The target is small ribosomal subunit protein bS20 from Eubacteriales: MAVIRSSIKRARTIKAKTLRNKMIRSNMRTMIKKFENLLANGNIDEAKNLFPLVVKRIDMAASKGTIHKNTANRKKSRLAIRLNKAVSSQQ

The starting binder is a nanobody (VHH) of 117 residues: EVQLVESGGGLVQPGGSLTLSCAASGFTFSSASMAWYRQAPGKKRELVAYIMTSGFTIYMKSVKGRFTISRDNAKNSVYLQMNSLRAEDTAVYYCAAVDVKTLAEYWGQGTLVTVSS

Predicted starting complex, target first:
């Protein structure tokens, strides 16, 4: 009885963590896509205003263990370079 | 306890310069993104400049080329060098931080910059 209850509780905990991680990753990807679409559409001022939140979502994913620290740093760097290029083309 | 303390605001003539400072304590400064926001009377708070832990910077269009954000991790401080000041730069300037480990947002109480003859 106690062994069966422990297995059920562990399975429920694993399922909850899996769903949380999927949500964190999905929210991060959605925010990145929104930012990239703003850049692609020439909405550079809106992209600038969104960028701190994009960084926060990437850092959230890394802090929760959903992505590795190195992956988070690479994503932030790549997006920052794209934004900087877009800003430099702006007059 | 987390603290962000702005200083360096004041009255300055158009075309003048000011350096704002923000001293941080109570969190791991080197792991935080830092920003300056401003709020003019009757207007919403707006992002002025942003600096990542990597040193990458972003500026609002109206201040680009005139303002420079920088950070000194050894002094737990972020700065805003403001040159060629204009009357429309008059606002309360706020230091803000987002700690990448805790995801907490921290705000200073603000420092007033008045650009007037």
């Amino acid at each position: 009885m106690a062994v069966i209850r422990s297995s059920i509780k562990r399975a429920r905990t694993i399922k909850a963590k899996t769903l949380r991680n999927k949500m964190i990753r999905s929210n991060m990807r959605t925010m990145i896509k929104k930012f990239e679409n703003l850049l692609a559409n020439g909405n550079i001022d809106e992209a600038k205003n969104l960028f701190p939140l994009v960084v926060k979502r990437i850092d959230m994913a890394a802090s929760k263990g959903t992505i590795h620290k190195n992956t988070a740093n690479r994503k932030k760097s790549r997006l920052a370079i794209r934004l900087n290029k877009a800003v430099s083309s702006q007059q | 306890e987390v603290q962000l303390v702005e200083s360096g605001g004041g009255l300055v003539q158009p075309g003048g310069s000011l350096t704002l400072s923000c001293a941080a304590s109570g969190f791991t400064f080197s792991s935080a993104s830092m920003a300056w926001y401003r709020q003019a009377p009757g207007k919403k708070r707006e992002l002025v400049a942003y600096i990542m832990t990597s040193g990458f910077t972003i500026y609002m269009k109206s201040v680009k080329g005139r303002f420079t954000i920088s950070r000194d991790n050894a002094k737990n401080s972020v700065y805003l060098q403001m040159n060629s000041l204009r009357a429309e730069d008059t606002a309360v300037y706020y230091c803000a931080a987002v700690d990448v480990k805790t995801l907490a947002e921290y705000w200073g109480q603000g420092t007033l910059v008045t650009v007037s003859s």

The site is a helical surface of bS20, where a nonpolar patch around F51, P52 and V55 adjoins the charged K56 and D59. The binder's CDR2 covers the patch with Y50, M52, F56 and I58, while its CDR3 meets target K56, D59, M60 and S63. Numbering is sequential along each chain and follows no antibody scheme. All structures and effects on binding described here are computed, and none has been measured.

Round 1 introduces Y59F+L103F into the starting binder, and predicted binding is essentially unchanged. In CDR2, position 59 keeps its backbone hydrogen bond to target K48, which needs no tyrosine hydroxyl. In CDR3, the larger F103 adds contacts with target K56 and S63, but binder V100 and K101 lose theirs, perhaps cancelling the gain. The starting design remains the running best.

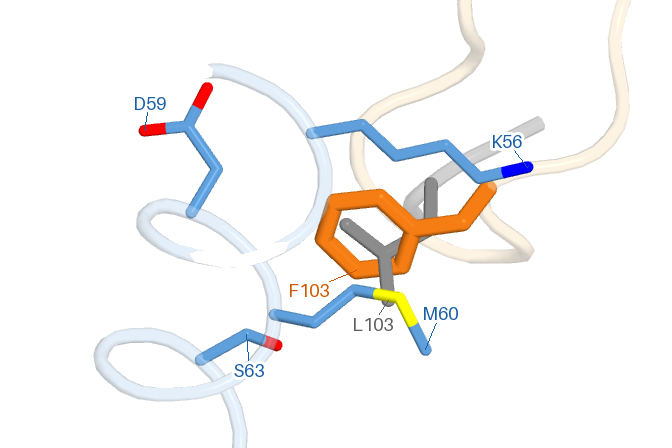
L103F with the old side chain in gray, the new one in orange, and target K56, D59, M60 and S63 in blue. Throughout, dashed lines are the polar contacts of just the one model drawn; the discussion ignores those that don't recur across predictions.

Round 2 tries I58V+V98L, which the calculation disfavors. Binder I58 lies against target K48, F51 and L83, whereas V98 in CDR3 only grazes target K56. Shortening I58 may loosen the nonpolar packing, but the variant has no reliable bound arrangement in which to check this.

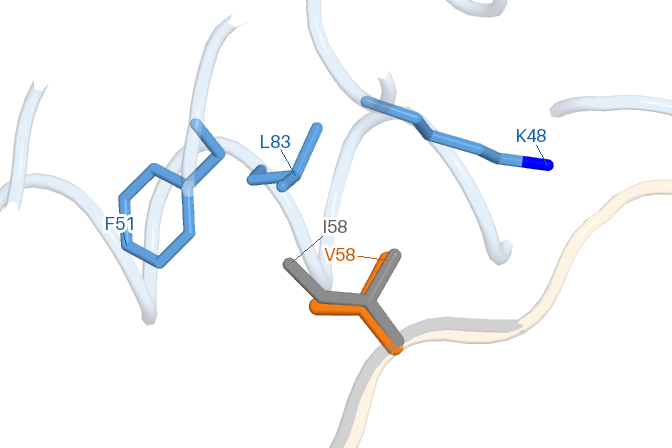
I58V laid onto the earlier pose, beside target K48, F51 and L83.

In round 3, S33K+I58V reduces predicted binding. A long, charged lysine replaces a small CDR1 serine at the edge of target V55, and the binder's placement is again uncertain. Two losses cast suspicion on I58V, although it is never tested alone.

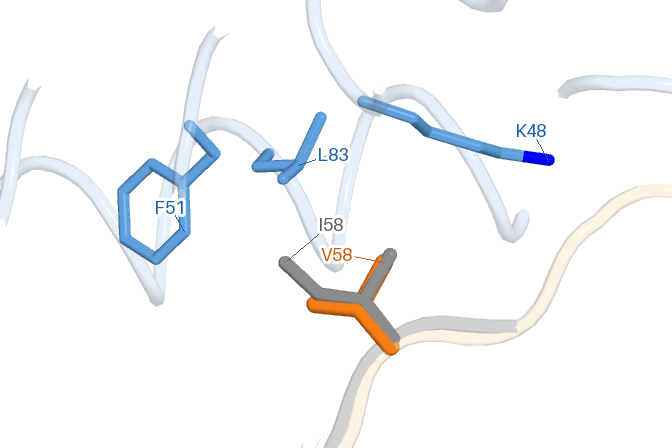
I58V from round 3, superimposed on the earlier pose near target K48, F51 and L83.

Round 4 makes M52W+F56L, a pair expected to hurt. Both original residues touch target F51, with M52 also reaching V55 and K76, and F56 reaching A80 and N84. No dependable complex emerges; tryptophan may be too bulky, or leucine may cover less than the ring it replaces.

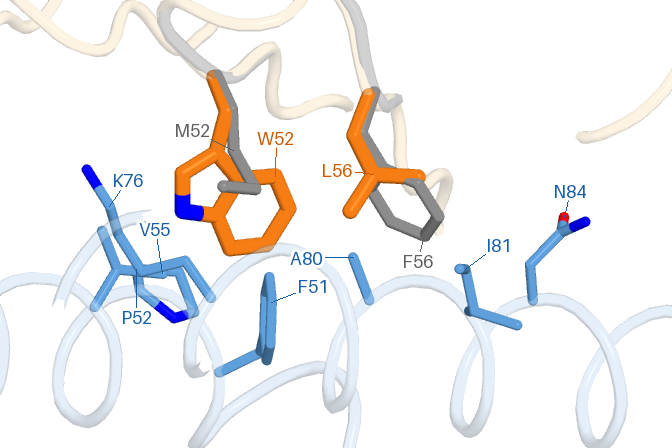
M52W+F56L laid onto the earlier pose, with target F51, V55, K76, A80 and N84.

With Y50R+Y59T in round 5, predicted binding is reduced. The ring of binder Y50 rests on target F51 and P52, a nonpolar surface that probably suits a charged arginine poorly. The new contacts are too uncertain to separate this from the loss of the ring at 59.

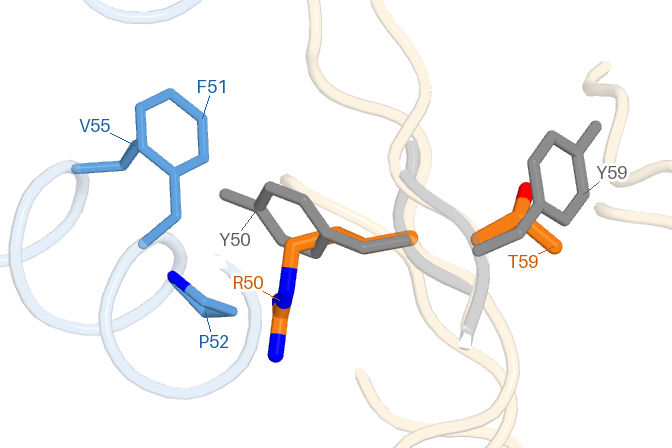
Y50R+Y59T overlaid on the earlier pose, near target F51, P52 and V55.

Round 6 tests S54D+V100I, and the calculation disfavors it. Binder S54 in CDR2 has no steady partner, while V100 lies against target D59. The variant cannot be placed with confidence, and the old contacts do not explain the loss.

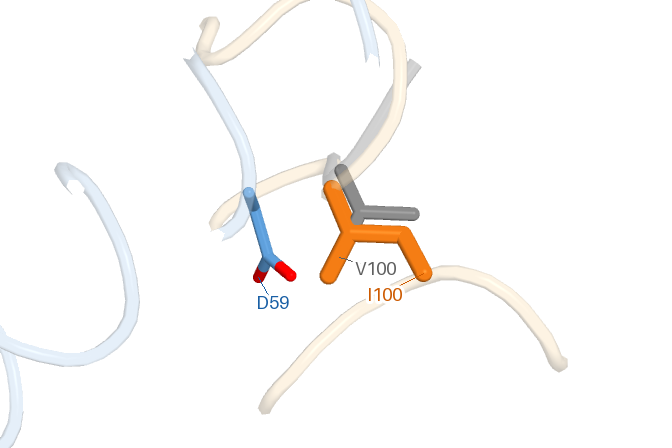
V100I laid onto the earlier pose, next to target D59.

Round 7, V98E+V100K, leaves predicted binding about the same. Binder E98 meets target K56 and binder K100 meets target D59, but each also approaches a like charge on the target, D59 and K76 respectively. On such a mixed surface, attraction and repulsion may offset one another.

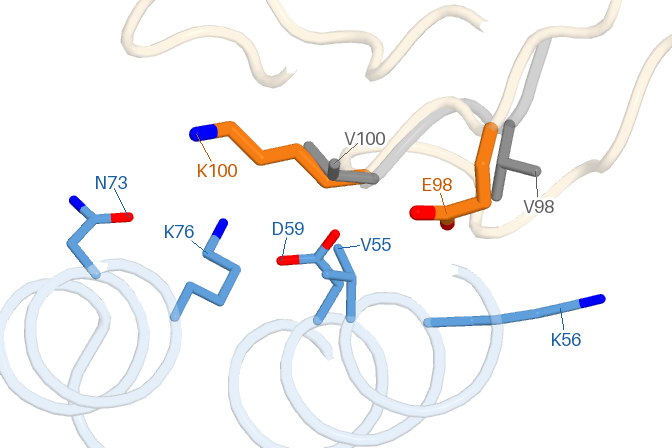
V98E+V100K among target V55, K56, D59, N73 and K76.

The substitutions of round 8, M52Y+Y59W, are expected to hurt. Both enlarge CDR2 side chains, and the binder finds no well-defined position. As in round 4, a rigid ring may fit less easily than methionine among target F51, V55 and K76. The running best is still the starting design.

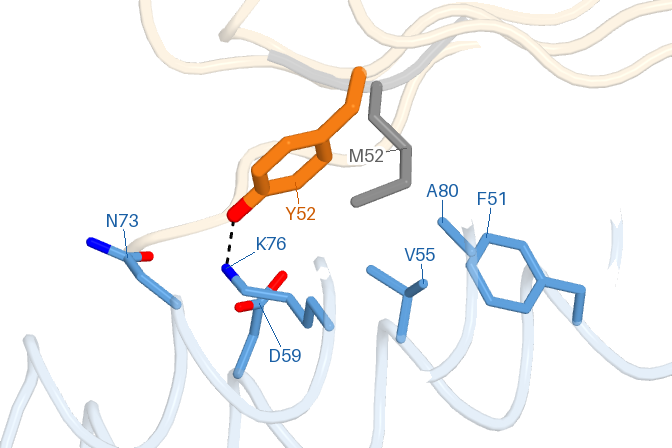
M52Y with target F51, V55, K76 and their neighbors.

Round 9 introduces V98F+D99P, and predicted binding is improved. Where valine only brushed target K56, F98 lies against P52, L53 and K56. Binder position 59 aside, backbone bonding also grows: P99 gains a hydrogen bond to target K56, where aspartate had no steady contact. Framework Y37 and L47 now bond to target N49, although some contacts elsewhere lapse. Broader nonpolar coverage and a stiffer CDR3 could both contribute. The pair is carried forward in the running best.

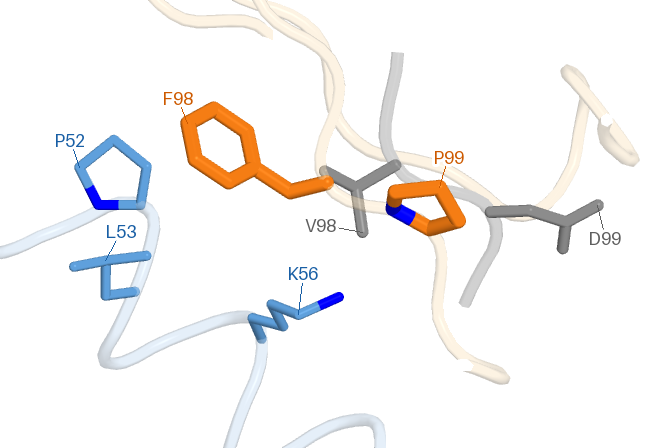
V98F+D99P beside target P52, L53 and K56.

In round 10, M52S+F98L greatly reduces predicted binding. Serine removes most of a side chain that touched target F51 and K76, and leucine replaces the ring over P52, L53 and K56. Trimming both loops together may leave too little packing, and no trustworthy complex is found.

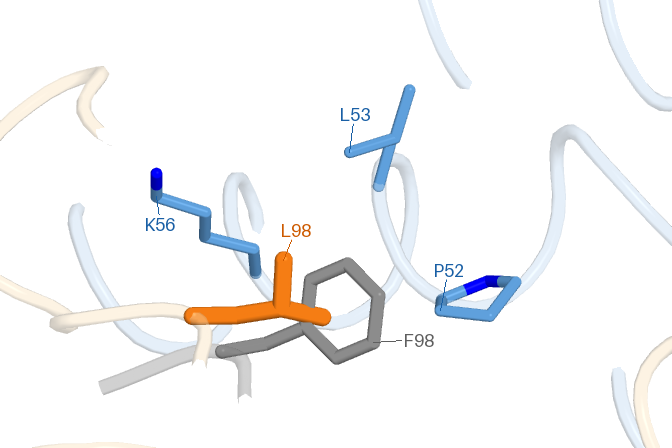
F98L beside target P52, L53 and K56.

Round 11 makes I58L+E105Y, which is favored by the calculation. In CDR3, Y105 settles against target L53, which glutamate hardly reached, and a ring is a plausible better partner for leucine. Binder L58 keeps target F51 but gives up A80 and L83. Meanwhile binder M52 gains target V55, V100 gains target S63, and the framework bonds to N49 disappear. Both substitutions enter the running best.

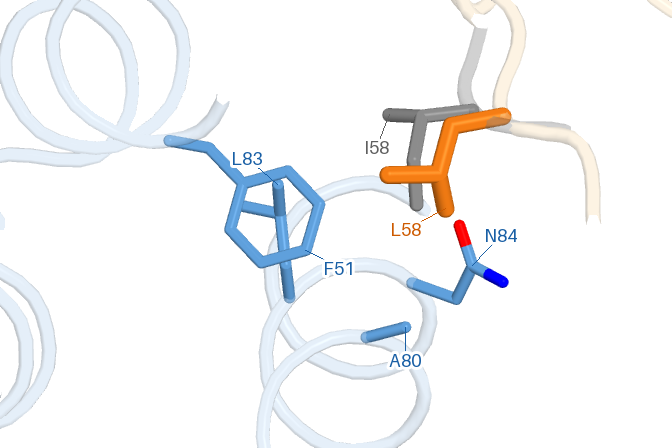
I58L with target F51, A80, L83 and N84.

Round 12, M52I+T53D, has little effect on predicted binding. Binder I52 retains target V55 but loses F51 and K76. Its neighbor D53 forms salt bridges with target K69 and K76, where threonine merely grazed K76, yet sits near the negative D59. The new ion pairs may just repay these costs, and the running best stands.

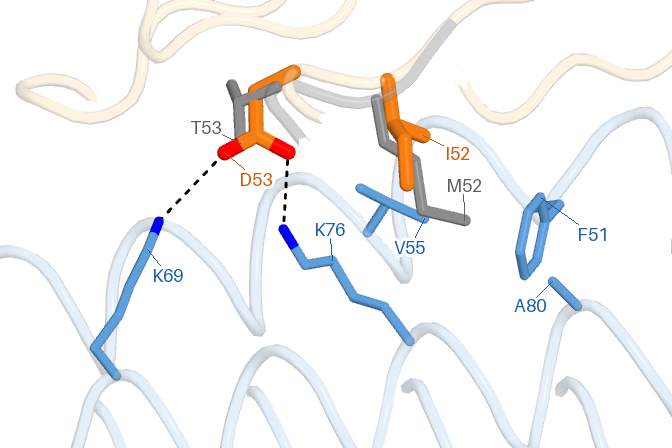
M52I+T53D among target F51, V55, K69, K76 and A80.

After L58F+Y105R in round 13, predicted binding is about level. Binder F58 extends beyond target F51 to K48 and L83, while R105 all but leaves target L53. A gain in one loop may balance a loss in the other, and neither substitution is kept.

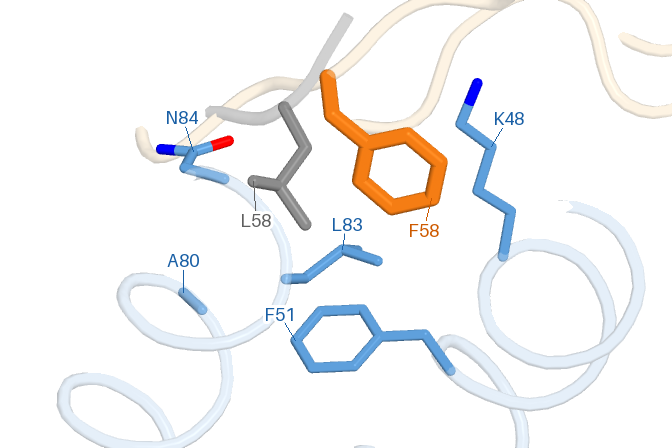
L58F with target K48, F51, A80, L83 and N84.

Round 14 tries S33M+V100I, which the calculation strongly disfavors. Binder V100 by now touches target D59, M60 and S63, and S33 still borders target V55. Crowding at 33 would agree with round 3, but V100I also figures in round 6, and without a reliable structure the cause stays open.

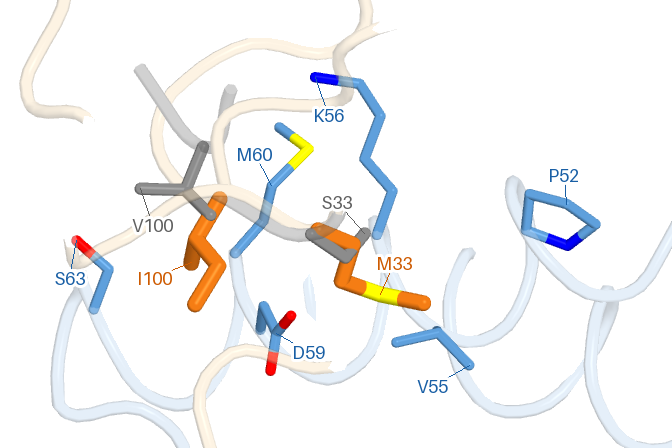
S33M+V100I laid onto the earlier pose, near target V55, D59, M60 and S63.

In round 15, F98M+L103E leaves predicted binding unchanged. Binder M98 holds target K56 but not P52 or L53, and E103 holds target M60 but not R57. Added CDR2 packing on target K48, F51 and N84 may compensate, so the ring at 98 appears replaceable in this setting. The pair is not retained.

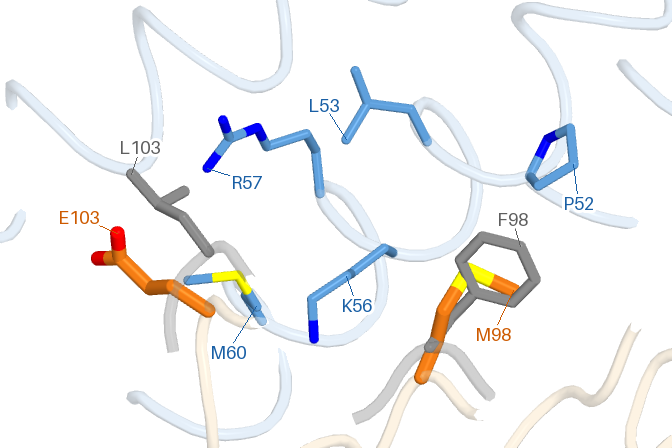
F98M+L103E with target P52, L53, K56, R57 and M60.

Round 16 brings S54D+K101R, expected neither to help nor to hurt. Neither original residue has a steady partner; D54 still has none, and R101 only skims target K64. The running best stays, and this tolerance of S54D suggests that V100I was the greater liability in round 6.

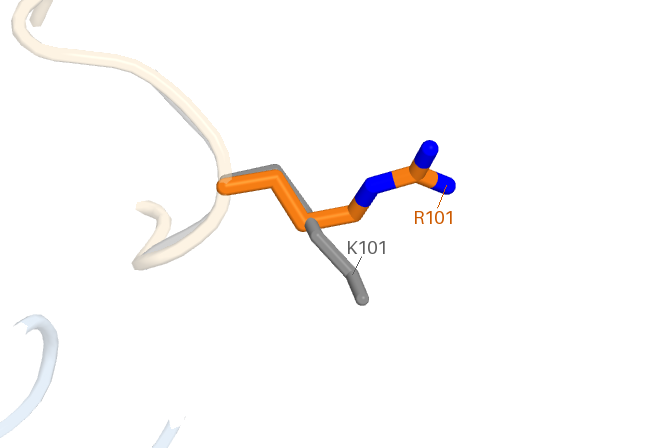
K101R, with no target residue near enough to be drawn.

Round 17 tests Y50F+V100Y, and the calculation is indifferent. Binder F50 covers target F51, P52 and V55 as tyrosine did, so the hydroxyl seems dispensable. Binder Y100 trades target M60 for A62 and hydrogen-bonds to the backbone of S63, so size alone is unlikely to explain the results with isoleucine. The running best is unaltered.

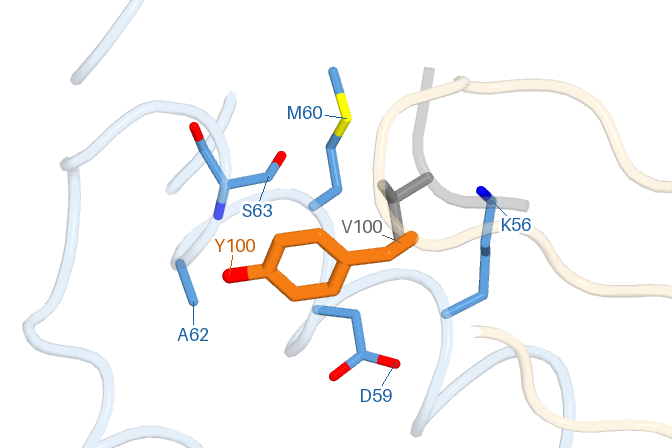
V100Y among target K56, D59, M60, A62 and S63.

With P99T+V100A in round 18, predicted binding is improved. Binder T99 preserves the backbone bond to target K56, while the smaller A100 keeps target D59 and releases M60 and S63. In CDR2, F56 gains target F51 and N84, and L58 gains target K48. The same gains appear without benefit in round 17, so contacts alone do not explain the result. This variant becomes the running best.

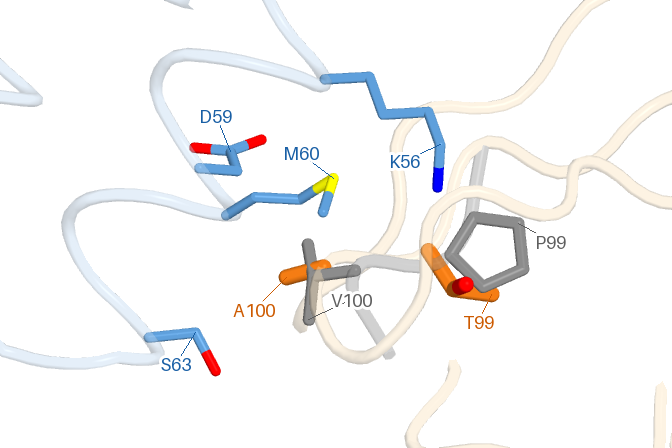
P99T+V100A beside target K56, D59, M60 and S63.

The best design overall carries I58L+V98F+D99T+V100A+E105Y, with a confidently modelled interface and predicted binding far better than at the start: EVQLVESGGGLVQPGGSLTLSCAASGFTFSSASMAWYRQAPGKKRELVAYIMTSGFTLYMKSVKGRFTISRDNAKNSVYLQMNSLRAEDTAVYYCAAFTAKTLAYYWGQGTLVTVSS

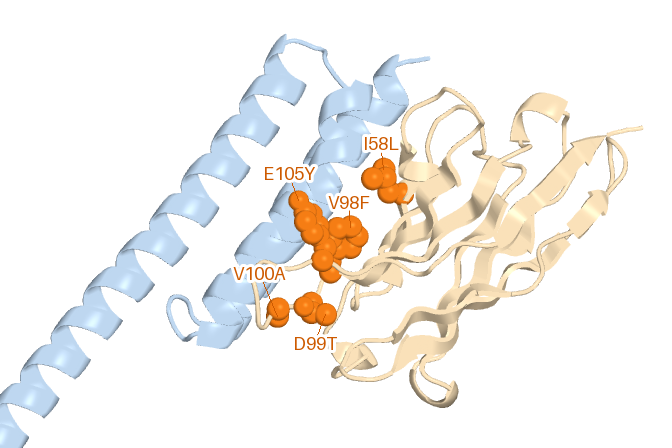
The final complex, with the target in pale blue, the binder in pale orange and the substituted side chains as orange spheres.

Against this target, the predictions favor nonpolar CDR2 coverage of the surface around F51: aromatic rings at binder positions 50 and 56, a medium-sized side chain such as methionine at 52, and leucine, isoleucine or phenylalanine at 58. Beside these, binder Y59 makes a backbone hydrogen bond to target K48, and framework M60 rests on target D45 and K48. In CDR3, the favored design sets rings at 98 and 105 against target L53, places a small alanine at 100 by target D59, and lays L103 on target M60. Target K56 is held by backbone hydrogen bonds from binder T99, T102 and A104, suggesting that loop shape matters alongside side-chain chemistry.

The predictions disfavor variants with arginine at binder position 50, serine or a large ring at 52, leucine at 56 or 98, valine at 58, threonine or tryptophan at 59, isoleucine at 100, or a long side chain at 33. New charges near target K56, D59 and K76 bring no net predicted gain. Because every substitution is tested with a partner, each of these single-position preferences remains an inference.